The target is the flagellar protein FlgN from Bacillaceae.

Target sequence: MSTTKMIELLKKLYTLHAALHQLAIKKTEILKTGDIPSLDEHLKEEQKYILAIRQLENERIELMNQEFHRLGIRHQEQTLTSYIEKTNEPERTTLTQLQQEFVDKINELKAQNELNQQLTSQSLQVVNMTLDTILPKPKELNYGNPLNAPKEQNTQRRSMFDSQA

Starting binder sequence: MSKKKLIKKQKEFLEAVIAIIAIQNEYLFGYIFPNGLKDDDKEEVEEKVKKFDKLIKELDELKDAIKEEFGGDDEEEEE

Structure prediction before any mutation:
């Protein structure tokens, strides 16, 4: 009975994170173009997803506590992994697959967030320089930094992707 | 004049975007599935949760401050 509720909660959490991932992908494109009105809309939409995730995560934690107490498991690392280990088939397979899909989605979202963080910092630098003057006079292209240059492709493309070992 | 005001709006929103991304990174990285992802210290996870709550509040305050700077036209201050 409670396993069905756990599966439903995890599916909702996954859906919300998948939506955040799509928003993060769209934000990357907006950041590349500097479309601030579109950023405003994305901020509002992302905030709704973050609030819903936080609410559902609180519900998931509460359900996990109830299930561990009901099963007589008190401090067995109250984690989804521990819950899955004590779940019978076929629900165990379902939960295991959901957990792996969630981990994969979080890794994808984290990678996109790291790229967006780098792009946003670069855009903020340009805006700050513009605020100093109406039309910024960059530190010159001659020091090889394309921040103020007409180079959208940035020499930092690989750094922004930041998947190096 | 109008351009400077727009550029200030751009600054405010970009700062809000950075704050949101930081919240997502701290929240998604160390909070929801500590055993489903790379294992983190319990104290570090708890610290990230506290930081996430603070950043959410700062996001709301940034939205309010941005609204006041631009006269609060199209902004929604719903929480």
């Amino acid at each position: 009975m409670s396993t069905t509720k756990m599966i439903e909660l995890l599916k909702k959490l996954y859906t919300l994170h998948a939506a955040l991932h799509q928003l993060a992908i769209k934000k990357t494109e907006i950041l590349k173009t500097g479309d601030i009105p579109s950023l405003d809309e994305h901020l509002k939409e992302e905030q709704k997803y973050i609030l819903a995730i936080r609410q559902l995560e609180n519900e998931r934690i509460e359900l996990m506590n109830q299930e561990f107490h009901r099963l007589g498991i008190r401090h067995q690392e109250q984690t989804l992994t521990s819950y899955i280990e004590k779940t019978n088939e076929p629900e165990r397979t379902t939960l295991t697959q959901l957990q792996q899909e969630f981990v994969d989605k979080i890794n994808e979202l984290k990678a996109q967030n790291e790229l967006n963080q780098q792009l946003t910092s670069q855009s903020l630098q340009v805006v700050n320089m513009t605020l100093d003057t109406i039309l910024p006079k960059p530190k010159e292209l001659n020091y090889g930094n394309p921040l103020n240059a007409p180079k959208e492709q940035n020499t930092q493309r690989r750094s922004m992707f930041d998947s190096q070992a | 004049m109008s351009k400077k005001k727009l550029i200030k709006k751009q600054k405010e929103f970009l700062e809000a975007v950075i704050a949101i991304i930081a919240i997502q990174n701290e929240y998604l990285f160390g909070y929801i599935f500590p055993n489903g992802l790379k294992d983190d210290d319990k104290e570090e996870v708890e610290e990230k949760v506290k930081k996430f709550d603070k950043l959410i509040k700062e996001l709301d305050e940034l939205k309010d401050a941005i609204k006041e700077e631009f006269g609060g036209d199209d902004e929604e201050e719903e929480e």

All structures and outcomes here are computed, not measured: we infer each substitution's effect from how a structure prediction model scores the interface.

## Design 1: positions 7 and 36

We begin with p.Ile7Val/p.Gly36Tyr in the binder, which is predicted to impair binding. Val7, in the first helix, keeps the contact with target Leu131 and adds Thr130. In the binder's loop, Gly36 only grazes target Val103, whereas tyrosine reaches target Leu10, Arg60, Leu80 and Phe102 and forms a backbone hydrogen bond with Gln99.

However, the binder shifts, and its Val17 loses target Leu43. Perhaps the loop needs glycine's flexibility. The starting design remains our best so far, the incumbent.

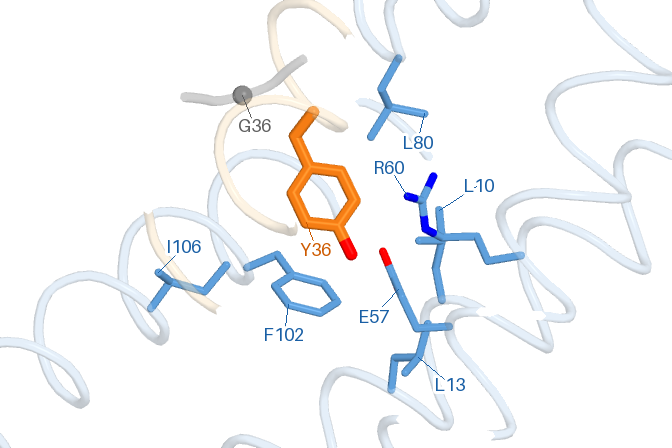
p.Gly36Tyr, with the old binder laid onto the new pose, the old side chain gray, the new one orange, and target residues including Leu10, Arg60, Leu80 and Phe102 blue. Only one of the repeated predictions is pictured each time, with dashes for its possible hydrogen bonds; the description keeps to bonds found in a majority of the models.

## Design 2: positions 13 and 63

With p.Phe13Tyr/p.Lys63Tyr, predicted affinity increases greatly. In the binder's first helix, Tyr13 keeps phenylalanine's contacts with target Ile36 and Asp40, adds Leu39, and hydrogen bonds to Asp40. In the second helix, position 63 trades a hydrogen bond with target Gln47 for packing against Ile36, Pro37 and Asp40 as the pose adjusts.

Tyrosine plausibly suits this patch, offering a ring to the nonpolar residues and a hydroxyl to the carboxylate. We cannot divide the credit, and both substitutions pass into the new incumbent.

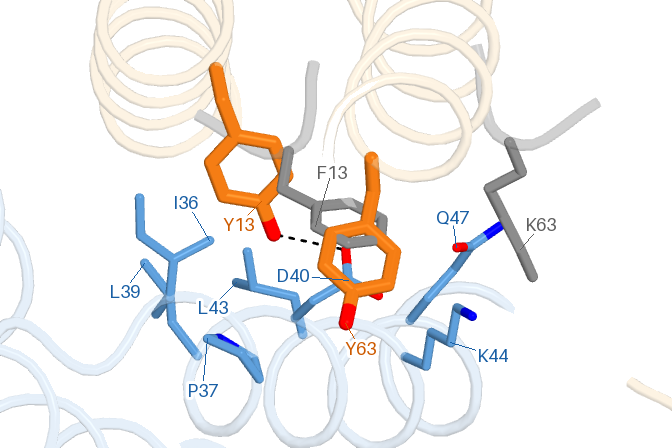
p.Phe13Tyr/p.Lys63Tyr with target Ile36, Pro37, Leu39, Asp40 and Gln47.

## Design 3: positions 18 and 25

Next, p.Ile18Leu/p.Asn25His is inferior by the score. Both sites lie in the binder's first helix. Leu18 still touches target Gln117 and Thr120, but loses Ser121 and a backbone hydrogen bond with Gln117. Binder Asn25 hydrogen bonds to target Asn113 and the backbone of Lys110, while histidine merely rests against Lys110. The compact amide may fit these polar partners better than a ring does. We keep the incumbent.

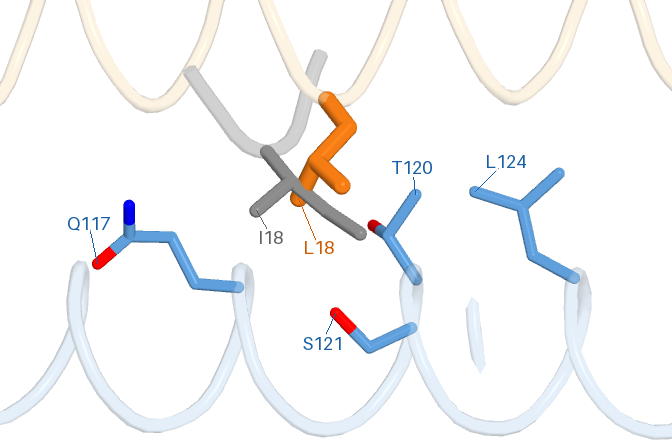
p.Ile18Leu with target Gln117, Thr120, Ser121 and Leu124.

## Design 4: positions 7 and 8

The pair p.Ile7Leu/p.Lys8Pro is predicted to impair binding. Both positions still meet target Leu131, and leucine adds Val127 and Thr130, but the binder moves and its Gln10 leaves target Ile36. Proline lacks the backbone NH used in helical hydrogen bonding, so it may disturb the first helix. Neither substitution is kept.

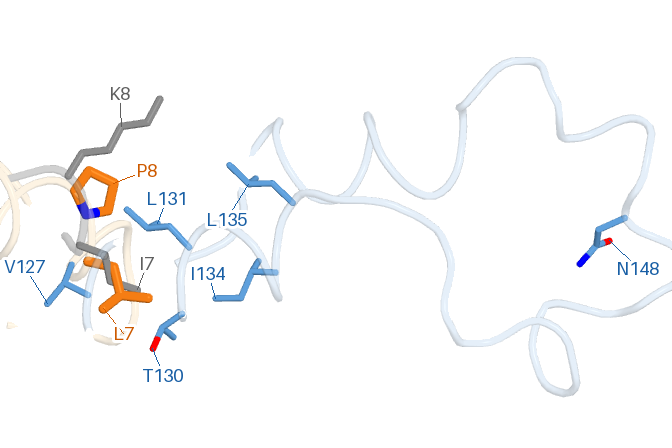
p.Ile7Leu/p.Lys8Pro near target Val127, Thr130, Leu131 and Ile134.

## Design 5: positions 15 and 63

Predicted affinity decreases sharply with p.Glu15Val/p.Tyr63Arg. In the first helix, valine lies against target Leu124 just as glutamate does. The larger change is at binder position 63, where arginine leaves target Ile36, Pro37 and Asp40 for Lys44 and a hydrogen bond to Gln47. That recalls the starting lysine, and suggests that a flexible cation is a poor replacement for the ring. The incumbent stays.

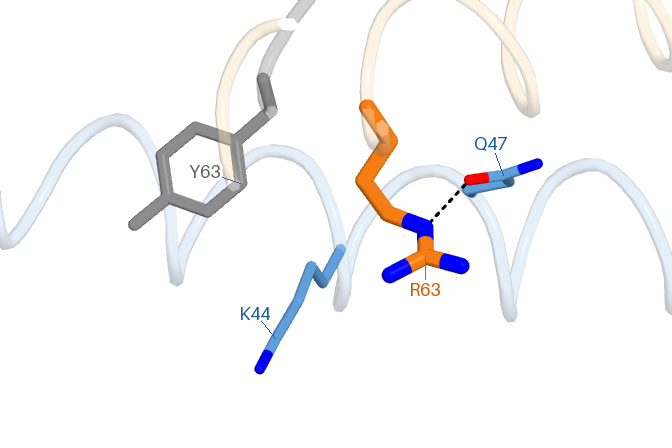
p.Tyr63Arg with target Lys44 and Gln47, the old binder laid onto the new pose.

## Design 6: positions 22 and 33

Now take p.Ala22Leu/p.Phe33Leu, which is far inferior by the score. First-helix position 22 only brushes target Gln117 with either side chain. In the loop, binder Phe33 sits against target Val103, but leucine finds no lasting partner. The pose changes, and binder Gln10 and Tyr63 both lose target Ile36. The loop's ring may help seat the whole binder, although the added bulk at 22 could also matter. We discard both.

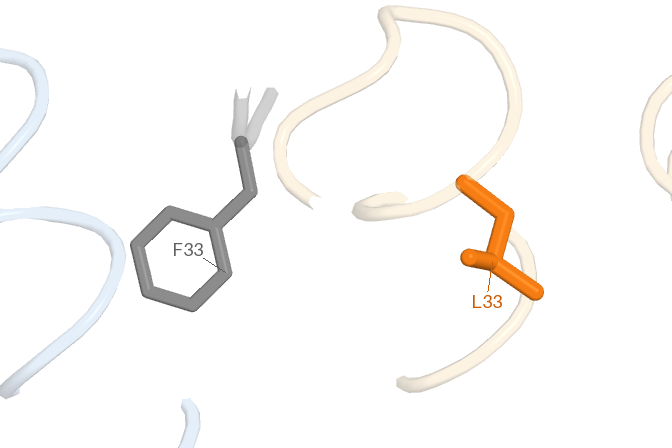
p.Phe33Leu, with the old binder laid onto the new pose and no target residue near enough to draw.

## Design 7: positions 25 and 63

The combination p.Asn25Arg/p.Tyr63Phe is predicted to impair binding severely. It removes the binder amide that hydrogen bonds to target Lys110 and Asn113, along with the hydroxyl of the ring beside target Ile36, Pro37 and Asp40. This variant cannot be placed reliably on the target, so we have no new contacts to explain the result. The incumbent stands.

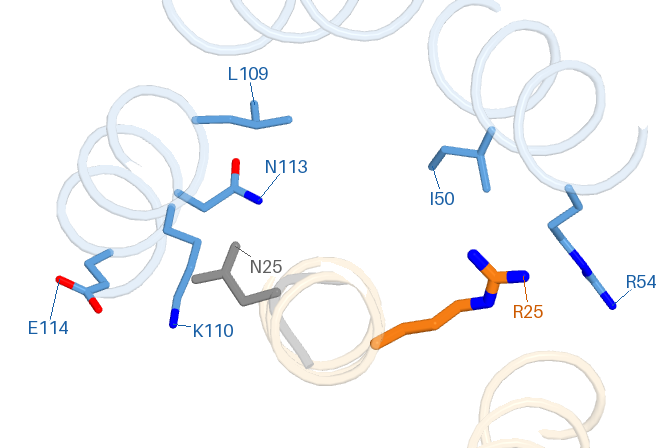
p.Asn25Arg laid onto the earlier design's pose, near target Leu109, Lys110, Asn113 and Glu114.

## Design 8: positions 33 and 63

With p.Phe33Met/p.Tyr63His, predicted affinity decreases substantially. Methionine in the loop loses target Val103 and settles on nothing else. Binder His63 hydrogen bonds to target Asp40 but no longer covers Ile36 or Pro37. New salt bridges join binder Glu46 to target Arg54 and binder Asp60 to target Lys44, yet they apparently cannot make up for the lost packing. Neither substitution goes forward.

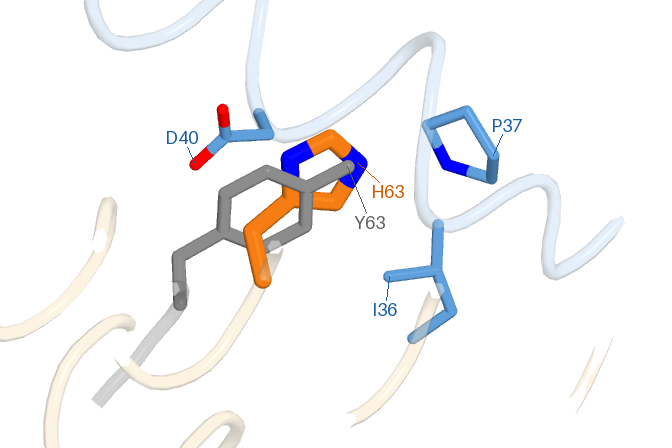
p.Tyr63His with target Ile36, Pro37 and Asp40.

## Design 9: positions 10 and 31

For p.Gln10Phe/p.Tyr31Lys, both in the first helix, predicted affinity is essentially unchanged. Phenylalanine touches target Ile36, as glutamine does. Lysine gives up tyrosine's packing with target Glu57 and its backbone hydrogen bond with Arg60. As the binder resettles, its Phe29 gains target His17 and Leu20, and its Gln24 hydrogen bonds to target Asn113. Gains and losses may cancel, and we stay with the incumbent.

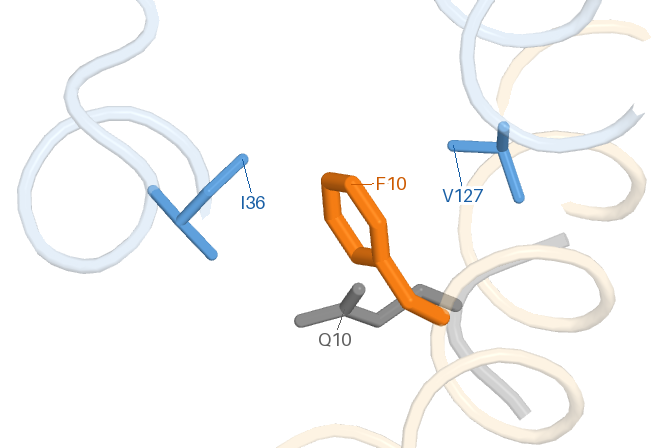
p.Gln10Phe with target Ile36 and Val127.

## Design 10: positions 22 and 31

The design carrying p.Ala22Ser/p.Tyr31Leu is inferior by the score. Binder Ser22, like alanine, scarcely reaches target Gln117, and binder Leu31 preserves both the contact with target Glu57 and the backbone hydrogen bond with Arg60. So the contacts do not explain this result. Serine's weaker preference for helices is one possibility. The incumbent is retained.

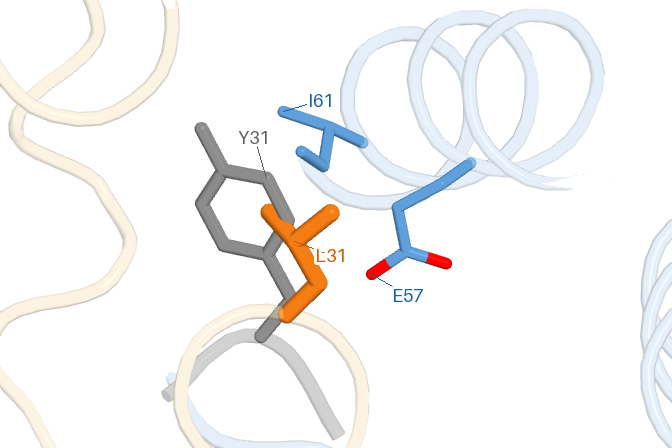
p.Tyr31Leu beside target Glu57 and Ile61.

## Design 11: positions 21 and 49

Here p.Ile21Val/p.Val49Ile is predicted to impair binding greatly. Binder Ile21, in the first helix, nestles among target Asn113, Asn116 and Gln117. Valine is just one carbon smaller, yet in the shifted pose it only skims target Lys27. On the second helix, position 49 exchanges a marginal contact with target Arg54 for packing against Ile61, while binder Ile56 loses target Gln47. Isoleucine's full reach may be needed at 21, though the pair does not isolate it. We keep neither.

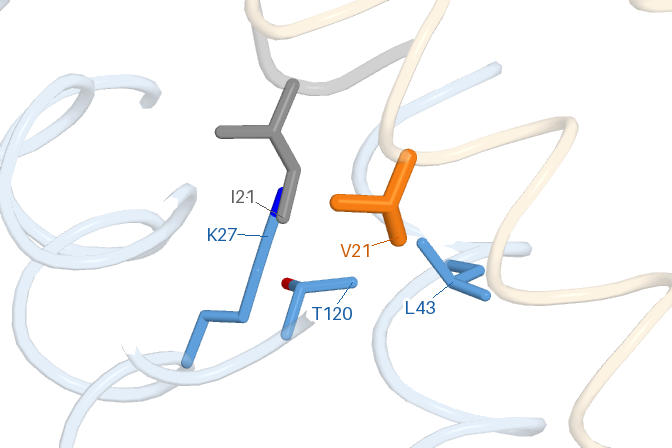
p.Ile21Val with target Lys27, Leu43 and Thr120, the old binder laid onto the new pose.

## Design 12: positions 33 and 53

By the score, p.Phe33Lys/p.Asp53Asn is far inferior. Lysine in the loop retains only a trace of the contact with target Val103. In the second helix, neutral asparagine gives up aspartate's salt bridge to target Arg54 and just brushes Gln47 and Leu51. Binder Tyr27 also loses that arginine. Either the missing ring or the missing negative charge could be responsible, and the incumbent holds.

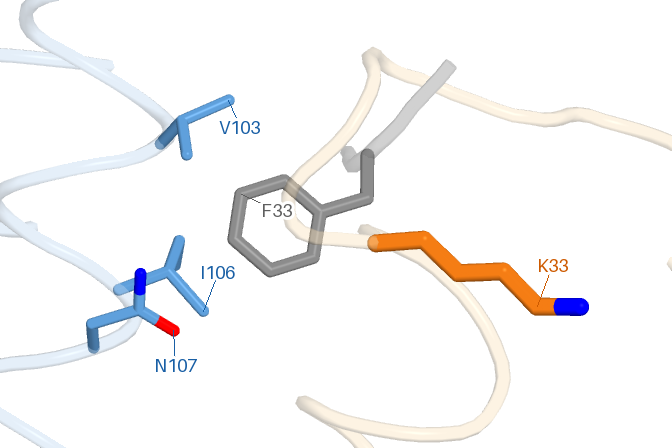
p.Phe33Lys near target Val103, Ile106 and Asn107.

## Design 13: positions 52 and 56

The second-helix pair p.Phe52Glu/p.Ile56Val is predicted to improve binding. Binder Phe52 leans on target Ile50, whereas glutamate forms a salt bridge with target Arg54, joining the one from binder Asp53. The smaller Val56 nearly lets go of target Gln47. Elsewhere, binder Leu37 and Val49 gain packing with target Ile61 and Arg54 respectively, while binder Gln24 loses a hydrogen bond to target Glu46.

A second carboxylate beside the arginine is a plausible explanation, but valine may contribute too. Both substitutions enter the new incumbent.

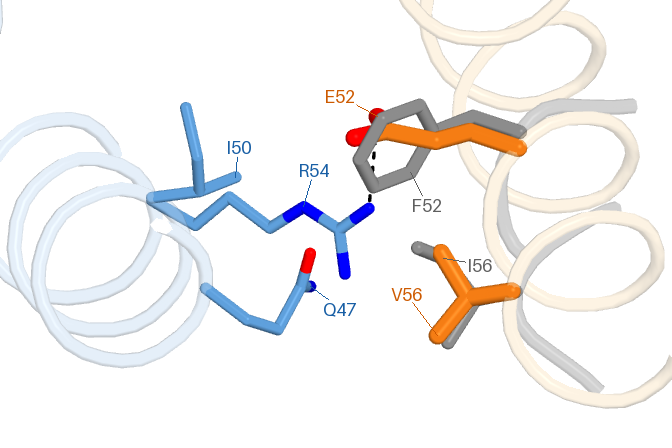
p.Phe52Glu/p.Ile56Val with target Gln47, Ile50 and Arg54.

## Design 14: positions 37 and 63

Against this incumbent, p.Leu37Pro/p.Tyr63His decreases predicted affinity. Proline in the loop loses leucine's contact with target Ile61. Histidine again hydrogen bonds to target Asp40 while giving up Ile36 and Pro37, and binder Tyr27 loses its hydrogen bond to target Arg54. Both sites shed nonpolar contact, which may account for the decline. Neither substitution is adopted.

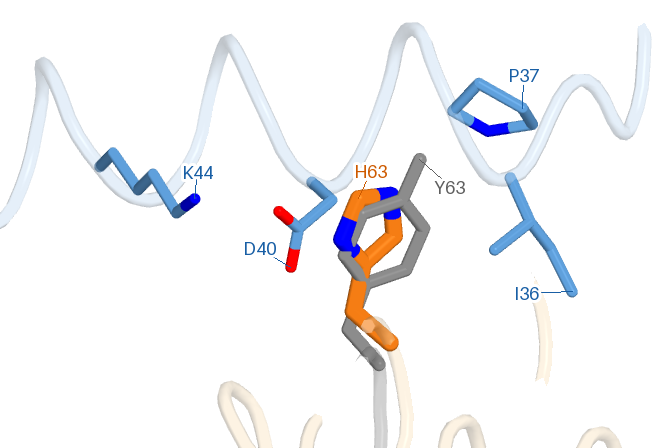
p.Tyr63His beside target Ile36, Pro37, Asp40 and Lys44.

## Design 15: positions 39 and 63

The variant p.Asp39Leu/p.Tyr63His is markedly inferior by the score. Binder position 39, early in the second helix, is peripheral: aspartate grazes target His75, and leucine grazes Gln78. Histidine now hydrogen bonds to both target Asp40 and Lys44, but again misses Ile36 and Pro37. The binder also loses contacts from Tyr27 and Val49 to target Arg54, and from its Leu37 to target Ile61. The new hydrogen bonds seem not to repay these losses, and the incumbent remains.

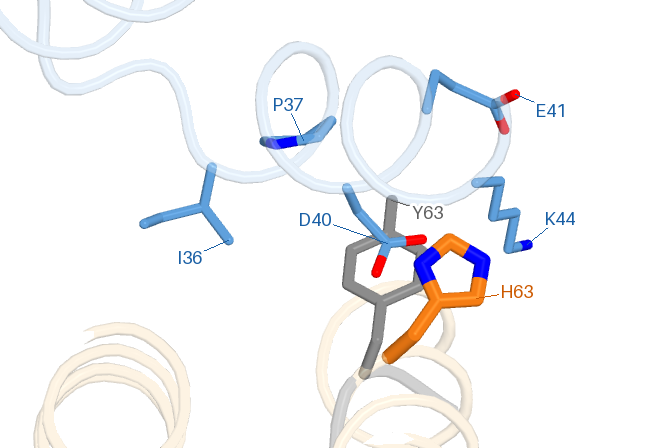
p.Tyr63His among target Ile36, Pro37, Asp40, Glu41 and Lys44.

## Design 16: positions 24 and 63

Together, p.Gln24Ile/p.Tyr63Trp are predicted to impair binding strongly. In the first helix, isoleucine keeps glutamine's contact with target Ile50. Tryptophan touches and hydrogen bonds to target Asp40 but, despite its size, loses Ile36 and Pro37. The pose moves, and binder Tyr27 loses its hydrogen bond to target Arg54. Ring shape may therefore matter more than area at 63. We keep the incumbent.

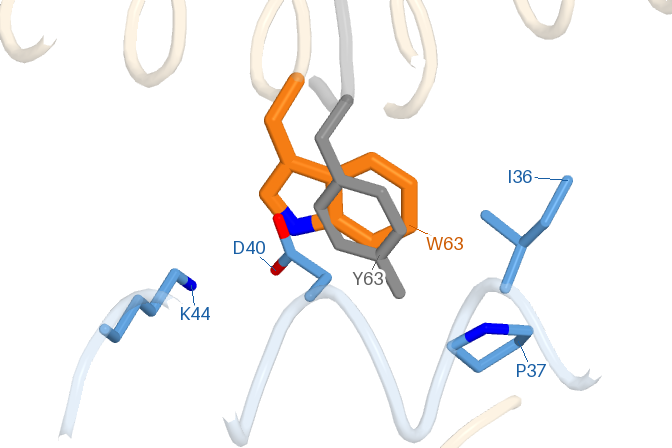
p.Tyr63Trp with target Ile36, Pro37, Asp40 and Lys44.

## What the predictions favor

The best overall is design 13, which carries p.Phe13Tyr/p.Phe52Glu/p.Ile56Val/p.Lys63Tyr. It is far superior to the start by the score, and its interface is predicted with confidence.

Final binder sequence: MSKKKLIKKQKEYLEAVIAIIAIQNEYLFGYIFPNGLKDDDKEEVEEKVKKEDKLVKELDELYDAIKEEFGGDDEEEEE

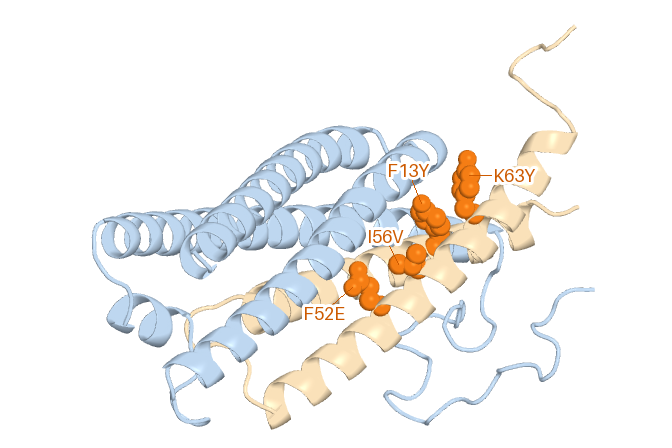
The whole final complex, with the target pale blue, the binder pale orange, and side chains that differ from the start as orange spheres.

So what does FlgN want from a binder? Because the substitutions come in pairs, each single-position lesson is an inference. The predictions favor a long first helix that lays nonpolar Ile7, Leu14, Val17, Ile18 and Ile21 along the target from Asn113 to Leu131. Binder Lys11 and Asn25 add hydrogen bonds to target Asn128 and Asn113 respectively.

They also favor tyrosines at binder positions 13 and 63, against the target patch around Ile36 and Asp40. In the binder's loop they favor Phe33 against target Val103 and Leu37 against target Ile61. On the second helix they favor acidic side chains at 52 and 53 facing target Arg54, accompanied by binder Val56.

As for what to avoid, every design replacing binder Tyr63 or Phe33 fares worse in the predictions. So do those that put proline at 8 or 37, shorten Ile21, or replace Ala22 or Asn25. Above all, the predictions discourage trading away the packing on target Ile36 and Pro37 for an extra hydrogen bond.